# Tuning an antibody against a kinesin light chain-like protein

The target is a kinesin light chain-like protein from Paramuricea clavata: MNDYKSALESHQHALQIRLKLFGEDHSDTAANYDNIGDTQHEMKDYKSALESKQKALQIRLKLFEEGHSDTATVEVMTAFQLHNT

The starting antibody Fv, with heavy (HC) and light (LC) chains each numbered sequentially: VH: EVQLQESGPSLVKPSQTLSLTCSVTGDSITKHVWSWIRKFPGNKLEYMGYIFRDGDTLYHPSLKSRISITRDTSKNQYYLQLNSVTTEDTATYYCARSDGEYWGQGTSVTVSS VL: DIVLTQSPATLSVTPGDSVSLSCRASQSVFDGLHWYQQKSHESPRLLIKYVSTLDSGIPSRFSGSGSGTDFTLSINSVETEDFGMYFCQQSMQLIATFGGGTKLEIK

Folding the sequences together gives this model.
């Protein structure tokens, strides 16, 4: 059974905790926005999915500029740089 | 590099107040959420509470009447105060960043008459 | 509070053995399950976050799996430096809880 509404609620709950404990500028928070976006995409809410994915990207760009990048952030930034040349 | 170090007494008498300091170097304490954790004899770990970036706090419900976490941003330190201790408060106390990536060495505290 | 039950309490193994450690949650913690190692006289060290993501610098012989309420930490070919305590921790509540730990010891 694909219960995307329940999965979305779980990811949103986790996001509230990560925002409180880690803040917006953390790789785990960015990953949480990605998960929200993936779930919204499966629910066919493509506008919300894009907004969530853009939020994750914004956080990763900021972490990359500050030198606090994990491997996932570096991979996204490398792909972004190659795509926009 | 971020480093944390606990300091304070190793022995406290019952009914007294346990006071510990966490000294942080390598980043500003106002940029993160910081915690106190303790490990009891028998290896049980317990989050005691947090101090948030704005100075607000959240405490474990079982400790809420006895615990205070504060900070001094000019010294880059945050503090634990645990009132009315009993022998059940004997533990190793750790300070840590809330994401679990940086911990102090831990300080052993015995509560004994 | 969410209770995390770890089993077994103690594992006695020879270096080179592969092992699995169990963590069970009293209610679903979704993907908010993490693993810590604590060696004698050291502070806890984050190994795995969000079920299966290795923290930076953690050797690839460590892996995590599971979902919902049942989680496993696996160590492929235990090394002498791996002996110590292992704790699971949930992060689906603001005040997180730890499991009771599993002691990994030399046989």

All structures and binding outcomes here are computational predictions, and none has been measured.

## 1. HC F52→Y and LC Y50→A

Is the antibody a worse binder after HC F52→Y and LC Y50→A?

Result: Yes, it is predicted to bind far worse than the starting design.

Originally, HC F52 rests against target K20 and L21, while LC Y50 packs against and hydrogen-bonds to target R18 and D28. The variant has no reliable pose, and neither mutation can be blamed alone.

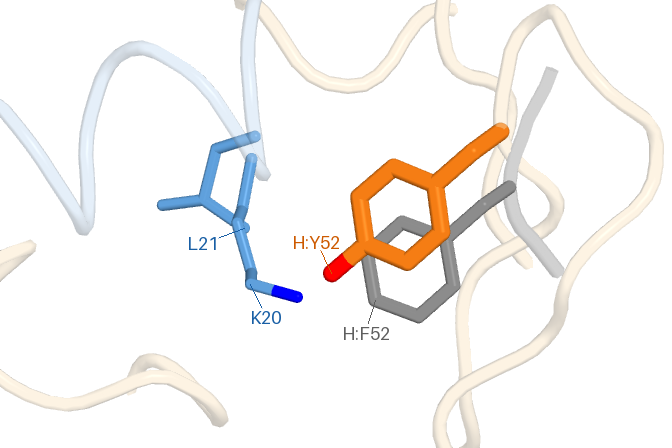
HC F52→Y beside target K20 and L21, with the old side chain grey, the new one orange and target residues blue. Dashes in these pictures mark polar contacts in a single prediction; the description keeps to bonds found in a majority of the models.

## 2. HC R53→N and LC L94→I

Are HC R53→N and LC L94→I bad news for binding?

Result: Yes, the prediction is very bad news, and both are discarded.

HC R53 only grazes target L19 through G23, whereas LC L94 nestles against target I17, K20 and L21. Isoleucine branches closer to the backbone and might fit poorly, but the uncertain structure leaves the cause open.

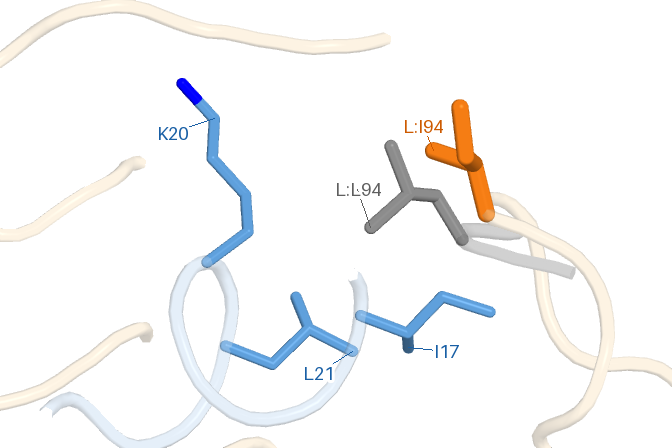
LC L94→I, overlaid on the earlier design's pose, with target I17, K20 and L21.

## 3. LC F30→H

How does LC F30→H affect the bound state?

Result: The modelled bound state is greatly destabilised, so the starting design stays.

LC F30 lies against S10 and H11 on a target helix. Histidine may give up that packing without making useful polar bonds in return, though no dependable pose emerges to confirm this.

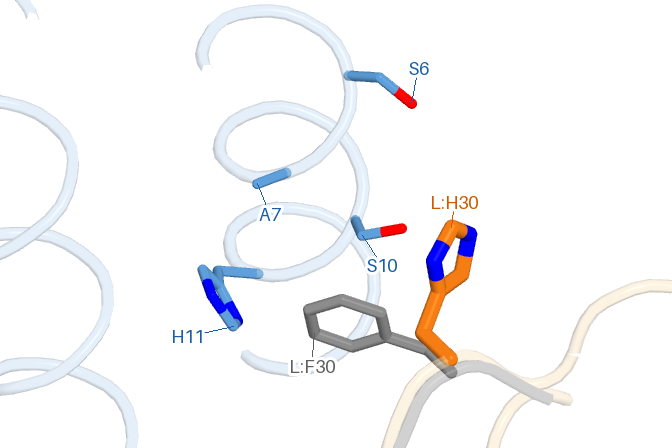
LC F30→H with target S6, A7, S10 and H11.

## 4. HC Y50→W, HC S98→D and LC F30→Y

Does the variant with HC Y50→W, HC S98→D and LC F30→Y retain less affinity than the starting design?

Result: Yes, it is predicted to retain far less and is dropped.

Beforehand, HC Y50 contacts target L21, HC S98 hydrogen-bonds to that residue's backbone, and LC F30 meets target S10 and H11. Added bulk or charge could disturb these contacts, but the variant cannot be placed with confidence.

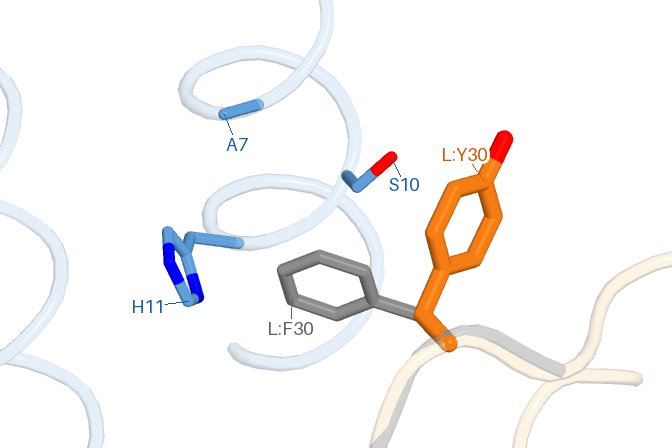
LC F30→Y, overlaid on the earlier design's pose, with target A7, S10 and H11.

## 5. HC V33→S, HC F52→L and LC S91→Q

Is the antibody a worse binder after HC V33→S, HC F52→L and LC S91→Q?

Result: No, it is predicted to bind better and becomes the best design so far.

HC S33 loosens valine's contact with target L21, while HC L52 preserves the packing against target K20 and L21. LC Q91 reaches target L21, where the shorter serine only brushed target I17.

Elsewhere, HC D99 gains packing with target H26 and LC M92 with target A14. Hydrogen bonds from HC S98 to target L21 and LC Y50 to target R18 disappear. The new packing may outweigh those losses, but no single mutation can take the credit.

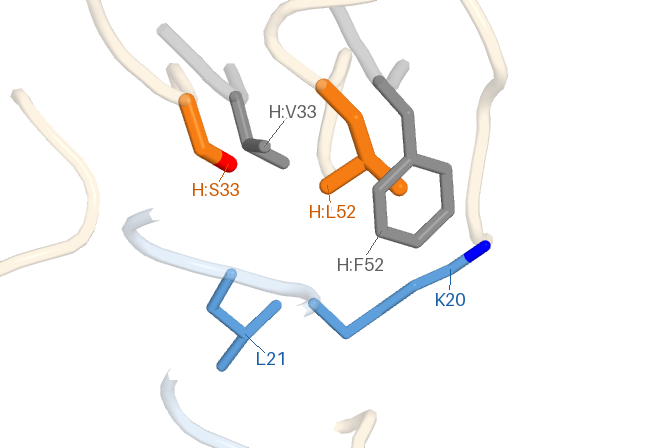
HC F52→L and HC V33→S with target K20 and L21.

## 6. HC D99→E

Is HC D99→E bad news for binding?

Result: No, the prediction is good news, and the mutation is kept.

Both acids sit against target F22 and H26 and hydrogen-bond to the histidine. Glutamate's extra methylene may reach this loop residue more comfortably, but the unchanged contacts do not explain the gain.

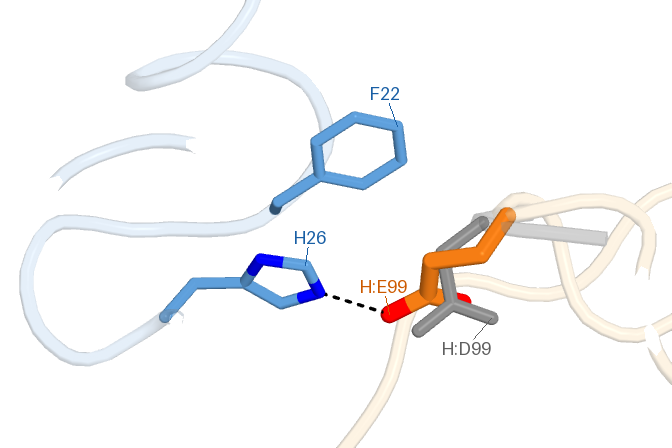
HC D99→E with target F22 and H26.

## 7. LC Q93→E

What does LC Q93→E do to the bound state?

Result: Its predicted stability is essentially unaltered, and glutamine stays.

Either side chain only skims target I17, so the added charge probably has little to interact with.

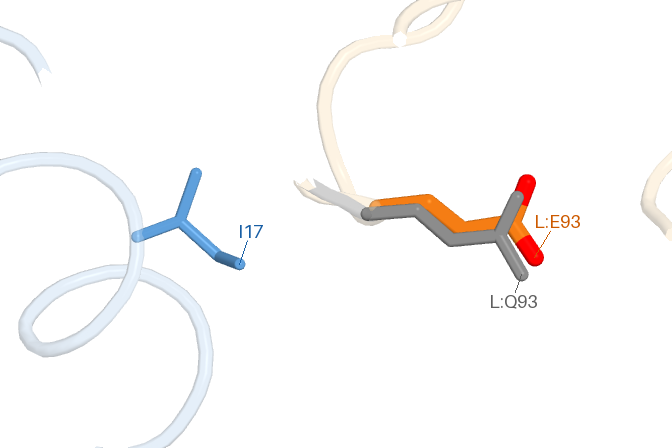
LC Q93→E beside target I17.

## 8. HC R53→H, HC S98→G and LC Y50→P

Does the variant with HC R53→H, HC S98→G and LC Y50→P retain less affinity than the best design so far?

Result: Yes, its computed affinity is far lower, and none of these is kept.

Both HC positions make only glancing contact around target F22, while LC Y50 lies against target R18 and D28 and hydrogen-bonds to the latter. Proline cannot make that bond, and both proline and glycine can reshape loops. Without a trustworthy pose, these remain possibilities.

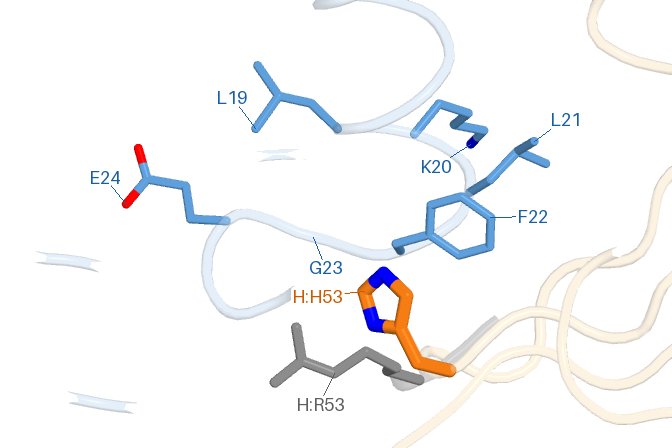
HC R53→H with target L19 through E24.

## 9. HC Y50→L and LC F30→D

Is the antibody a worse binder after HC Y50→L and LC F30→D?

Result: No, it is expected to bind better, and both mutations carry forward.

Where phenylalanine offered only packing, LC D30 hydrogen-bonds to target S10 and H11 while staying snug against the serine. Neighbouring LC D31 gains a hydrogen bond to target N35. Meanwhile, HC L50 largely gives up tyrosine's contact with target L21, and HC L58 loses its packing with target K20. The new polar bonds plausibly drive the gain, although neither mutation is tested alone.

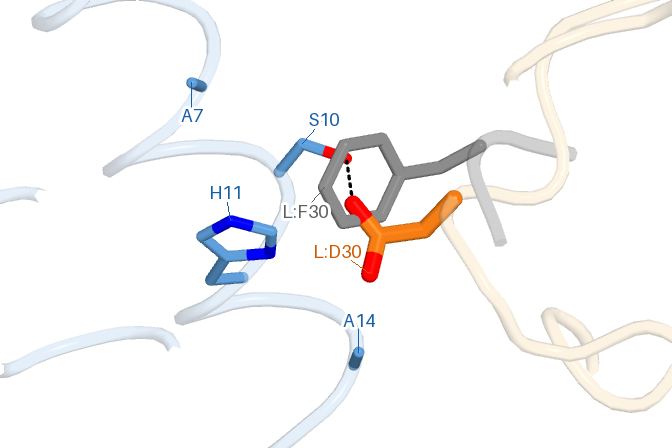
LC F30→D with target A7, S10, H11 and A14.

## 10. HC R53→L

Does HC R53→L spell bad news for binding?

Result: No, the prediction is neither good nor bad, so arginine remains.

Leucine leans on target F22 as arginine does, although LC Q91 loses its packing there. This suggests that the positive charge at HC 53 matters little.

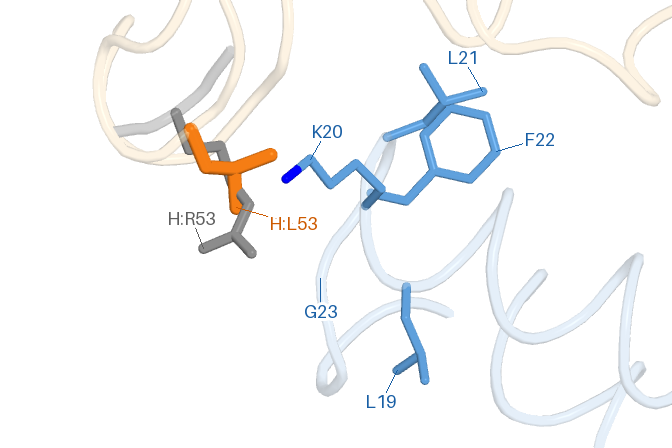
HC R53→L with target L19 through G23.

## 11. LC L94→R

How does the bound state respond to LC L94→R?

Result: It is predicted to be destabilised, and leucine stays.

Leucine's packing against target I17, K20 and L21 is lost, and arginine puts a positive charge near that of target K20. Lost hydrophobic contact and repulsion probably both contribute.

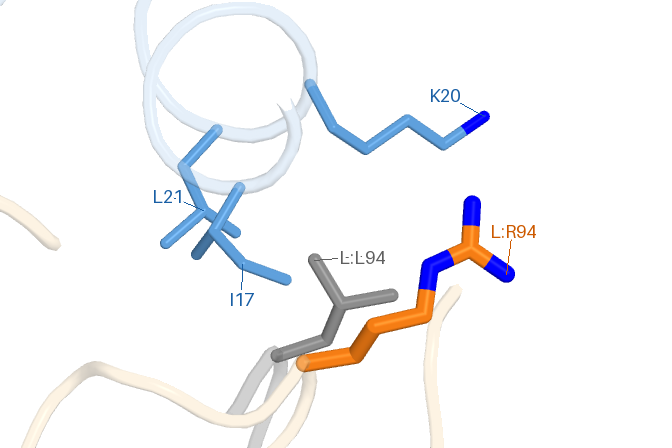
LC L94→R with target I17, K20 and L21.

## 12. HC E99→S, LC D30→Q and LC Q93→L

Does the variant with HC E99→S, LC D30→Q and LC Q93→L retain less affinity than the best design so far?

Result: Yes, it is predicted to retain far less and is set aside.

HC S99 still meets target F22 but loses both packing and hydrogen bonding with target H26. LC Q30 touches target S10 without aspartate's bonds to target S10 and H11, and LC L93 loses a faint contact with target I17. The bond from LC D31 to target N35 also goes, along with some nearby packing.

HC S33 gains packing with target L21, and LC Y50 a hydrogen bond to target R18. These apparently cannot offset the losses, though the mutations' shares are unknown.

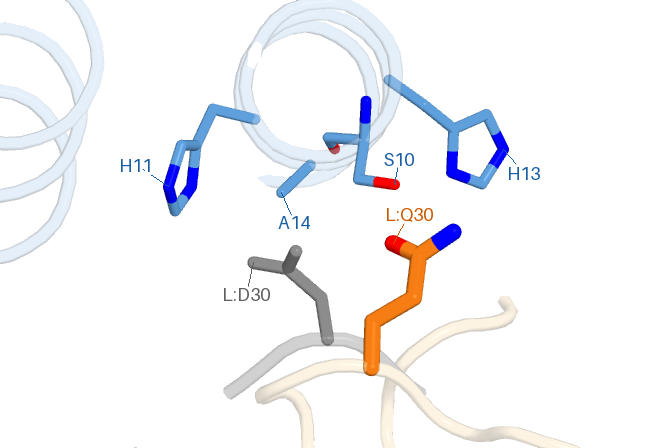
LC D30→Q with target S10, H11, H13 and A14.

## 13. LC Y50→N

Does LC Y50→N make a worse binder than the best design so far?

Result: No, modelled binding improves, and asparagine is adopted.

Tyrosine lies against target R18 and D28 but hydrogen-bonds only to the aspartate. Asparagine gives up that packing and bonds to both, probably because its compact amide can act as acceptor and donor at once.

Nearby packing shifts too: LC D30 gains target A14, LC M92 trades target H13 for I17, and LC Q91 loses target F22.

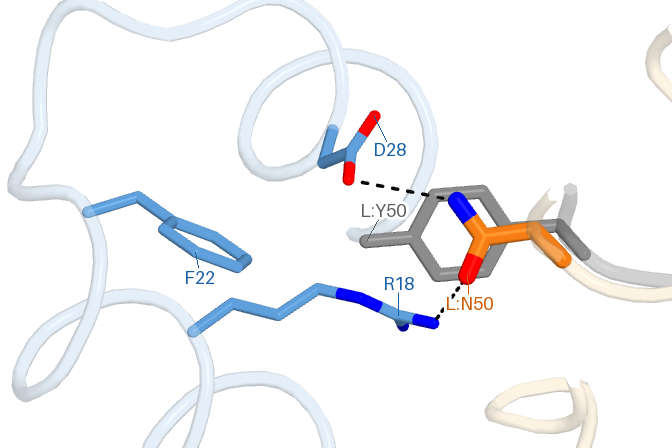
LC Y50→N with target R18, F22 and D28.

## 14. LC Q93→E

Is LC Q93→E bad news for binding in this updated design?

Result: No, predicted binding is about the same, and the mutation is not kept.

Contact with target I17 remains marginal. The backbone of LC M92 gains a hydrogen bond to target H13, with no clear benefit.

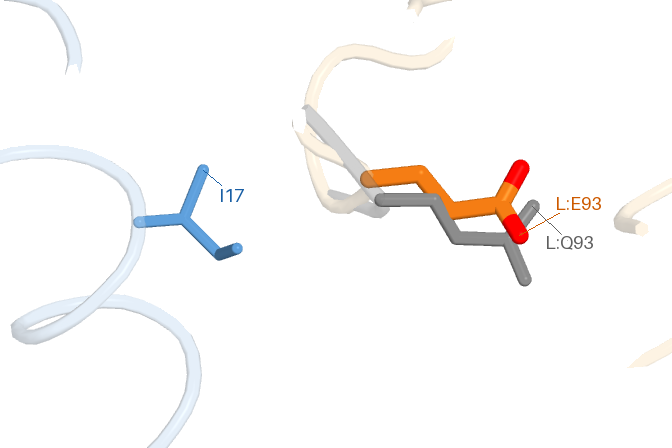
LC Q93→E next to target I17.

## 15. LC D31→F

What is the impact of LC D31→F on the bound state?

Result: The computed bound state is destabilised, so aspartate stays.

LC D31 forms a salt bridge with target R18 and a hydrogen bond with target N35. Phenylalanine loses both and simply rests against the asparagine. LC D30 gains packing with target H11 and LC Q91 with target F22, while LC M92 loses target I17. Packing seems a poor substitute for charge pairing here.

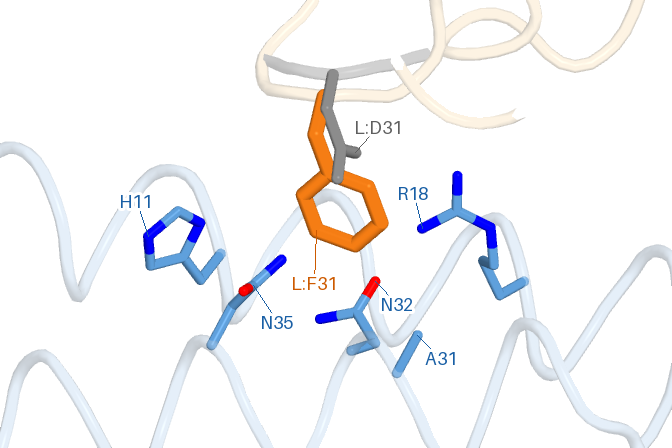
LC D31→F with target H11, R18, A31, N32 and N35.

## What this target wants

The best design overall is variant 13: VH: EVQLQESGPSLVKPSQTLSLTCSVTGDSITKHSWSWIRKFPGNKLEYMGLILRDGDTLYHPSLKSRISITRDTSKNQYYLQLNSVTTEDTATYYCARSEGEYWGQGTSVTVSS VL: DIVLTQSPATLSVTPGDSVSLSCRASQSVDDGLHWYQQKSHESPRLLIKNVSTLDSGIPSRFSGSGSGTDFTLSINSVETEDFGMYFCQQQMQLIATFGGGTKLEIK

It carries HC V33→S, Y50→L, F52→L and D99→E, plus LC F30→D, Y50→N and S91→Q. It is predicted to bind far better than the starting design, with a confidently modelled interface.

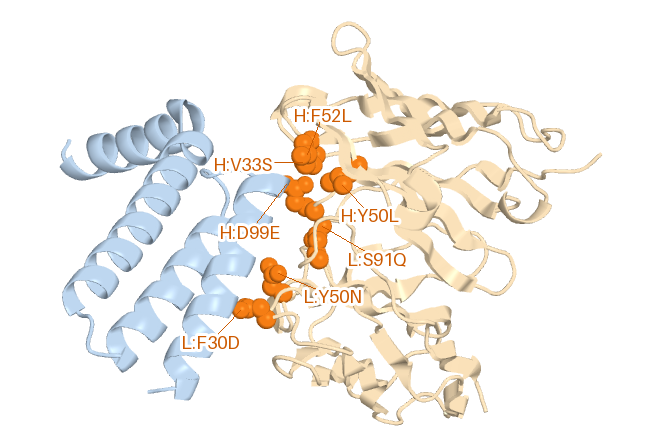
The final complex, with the target pale blue, the binder pale orange and side chains that differ from the start as orange spheres.

The predictions favour hydrophobic packing around target I17, K20 and L21, supplied by leucines at HC 52 and LC 94 with help from LC Q91 and LC M92. In the final model, HC S33 and HC R53 also hydrogen-bond to the target backbone at L21 and L19, respectively.

Around that patch, they favour matched polar partners: aspartate at LC 30 for target S10 and H11, aspartate at LC 31 for target R18 and N35, and asparagine at LC 50 for target R18 and D28. Framework residue LC K49 adds a salt bridge to target D28, and glutamate is preferred to aspartate at HC 99, facing target F22 and H26.

Leucine at HC 53 and glutamate at LC 93 make little predicted difference. The clearest things to avoid, each unfavourable on its own in the models, are histidine at LC 30, a positive charge at LC 94 beside target K20, and a hydrophobic ring in place of the acid at LC 31.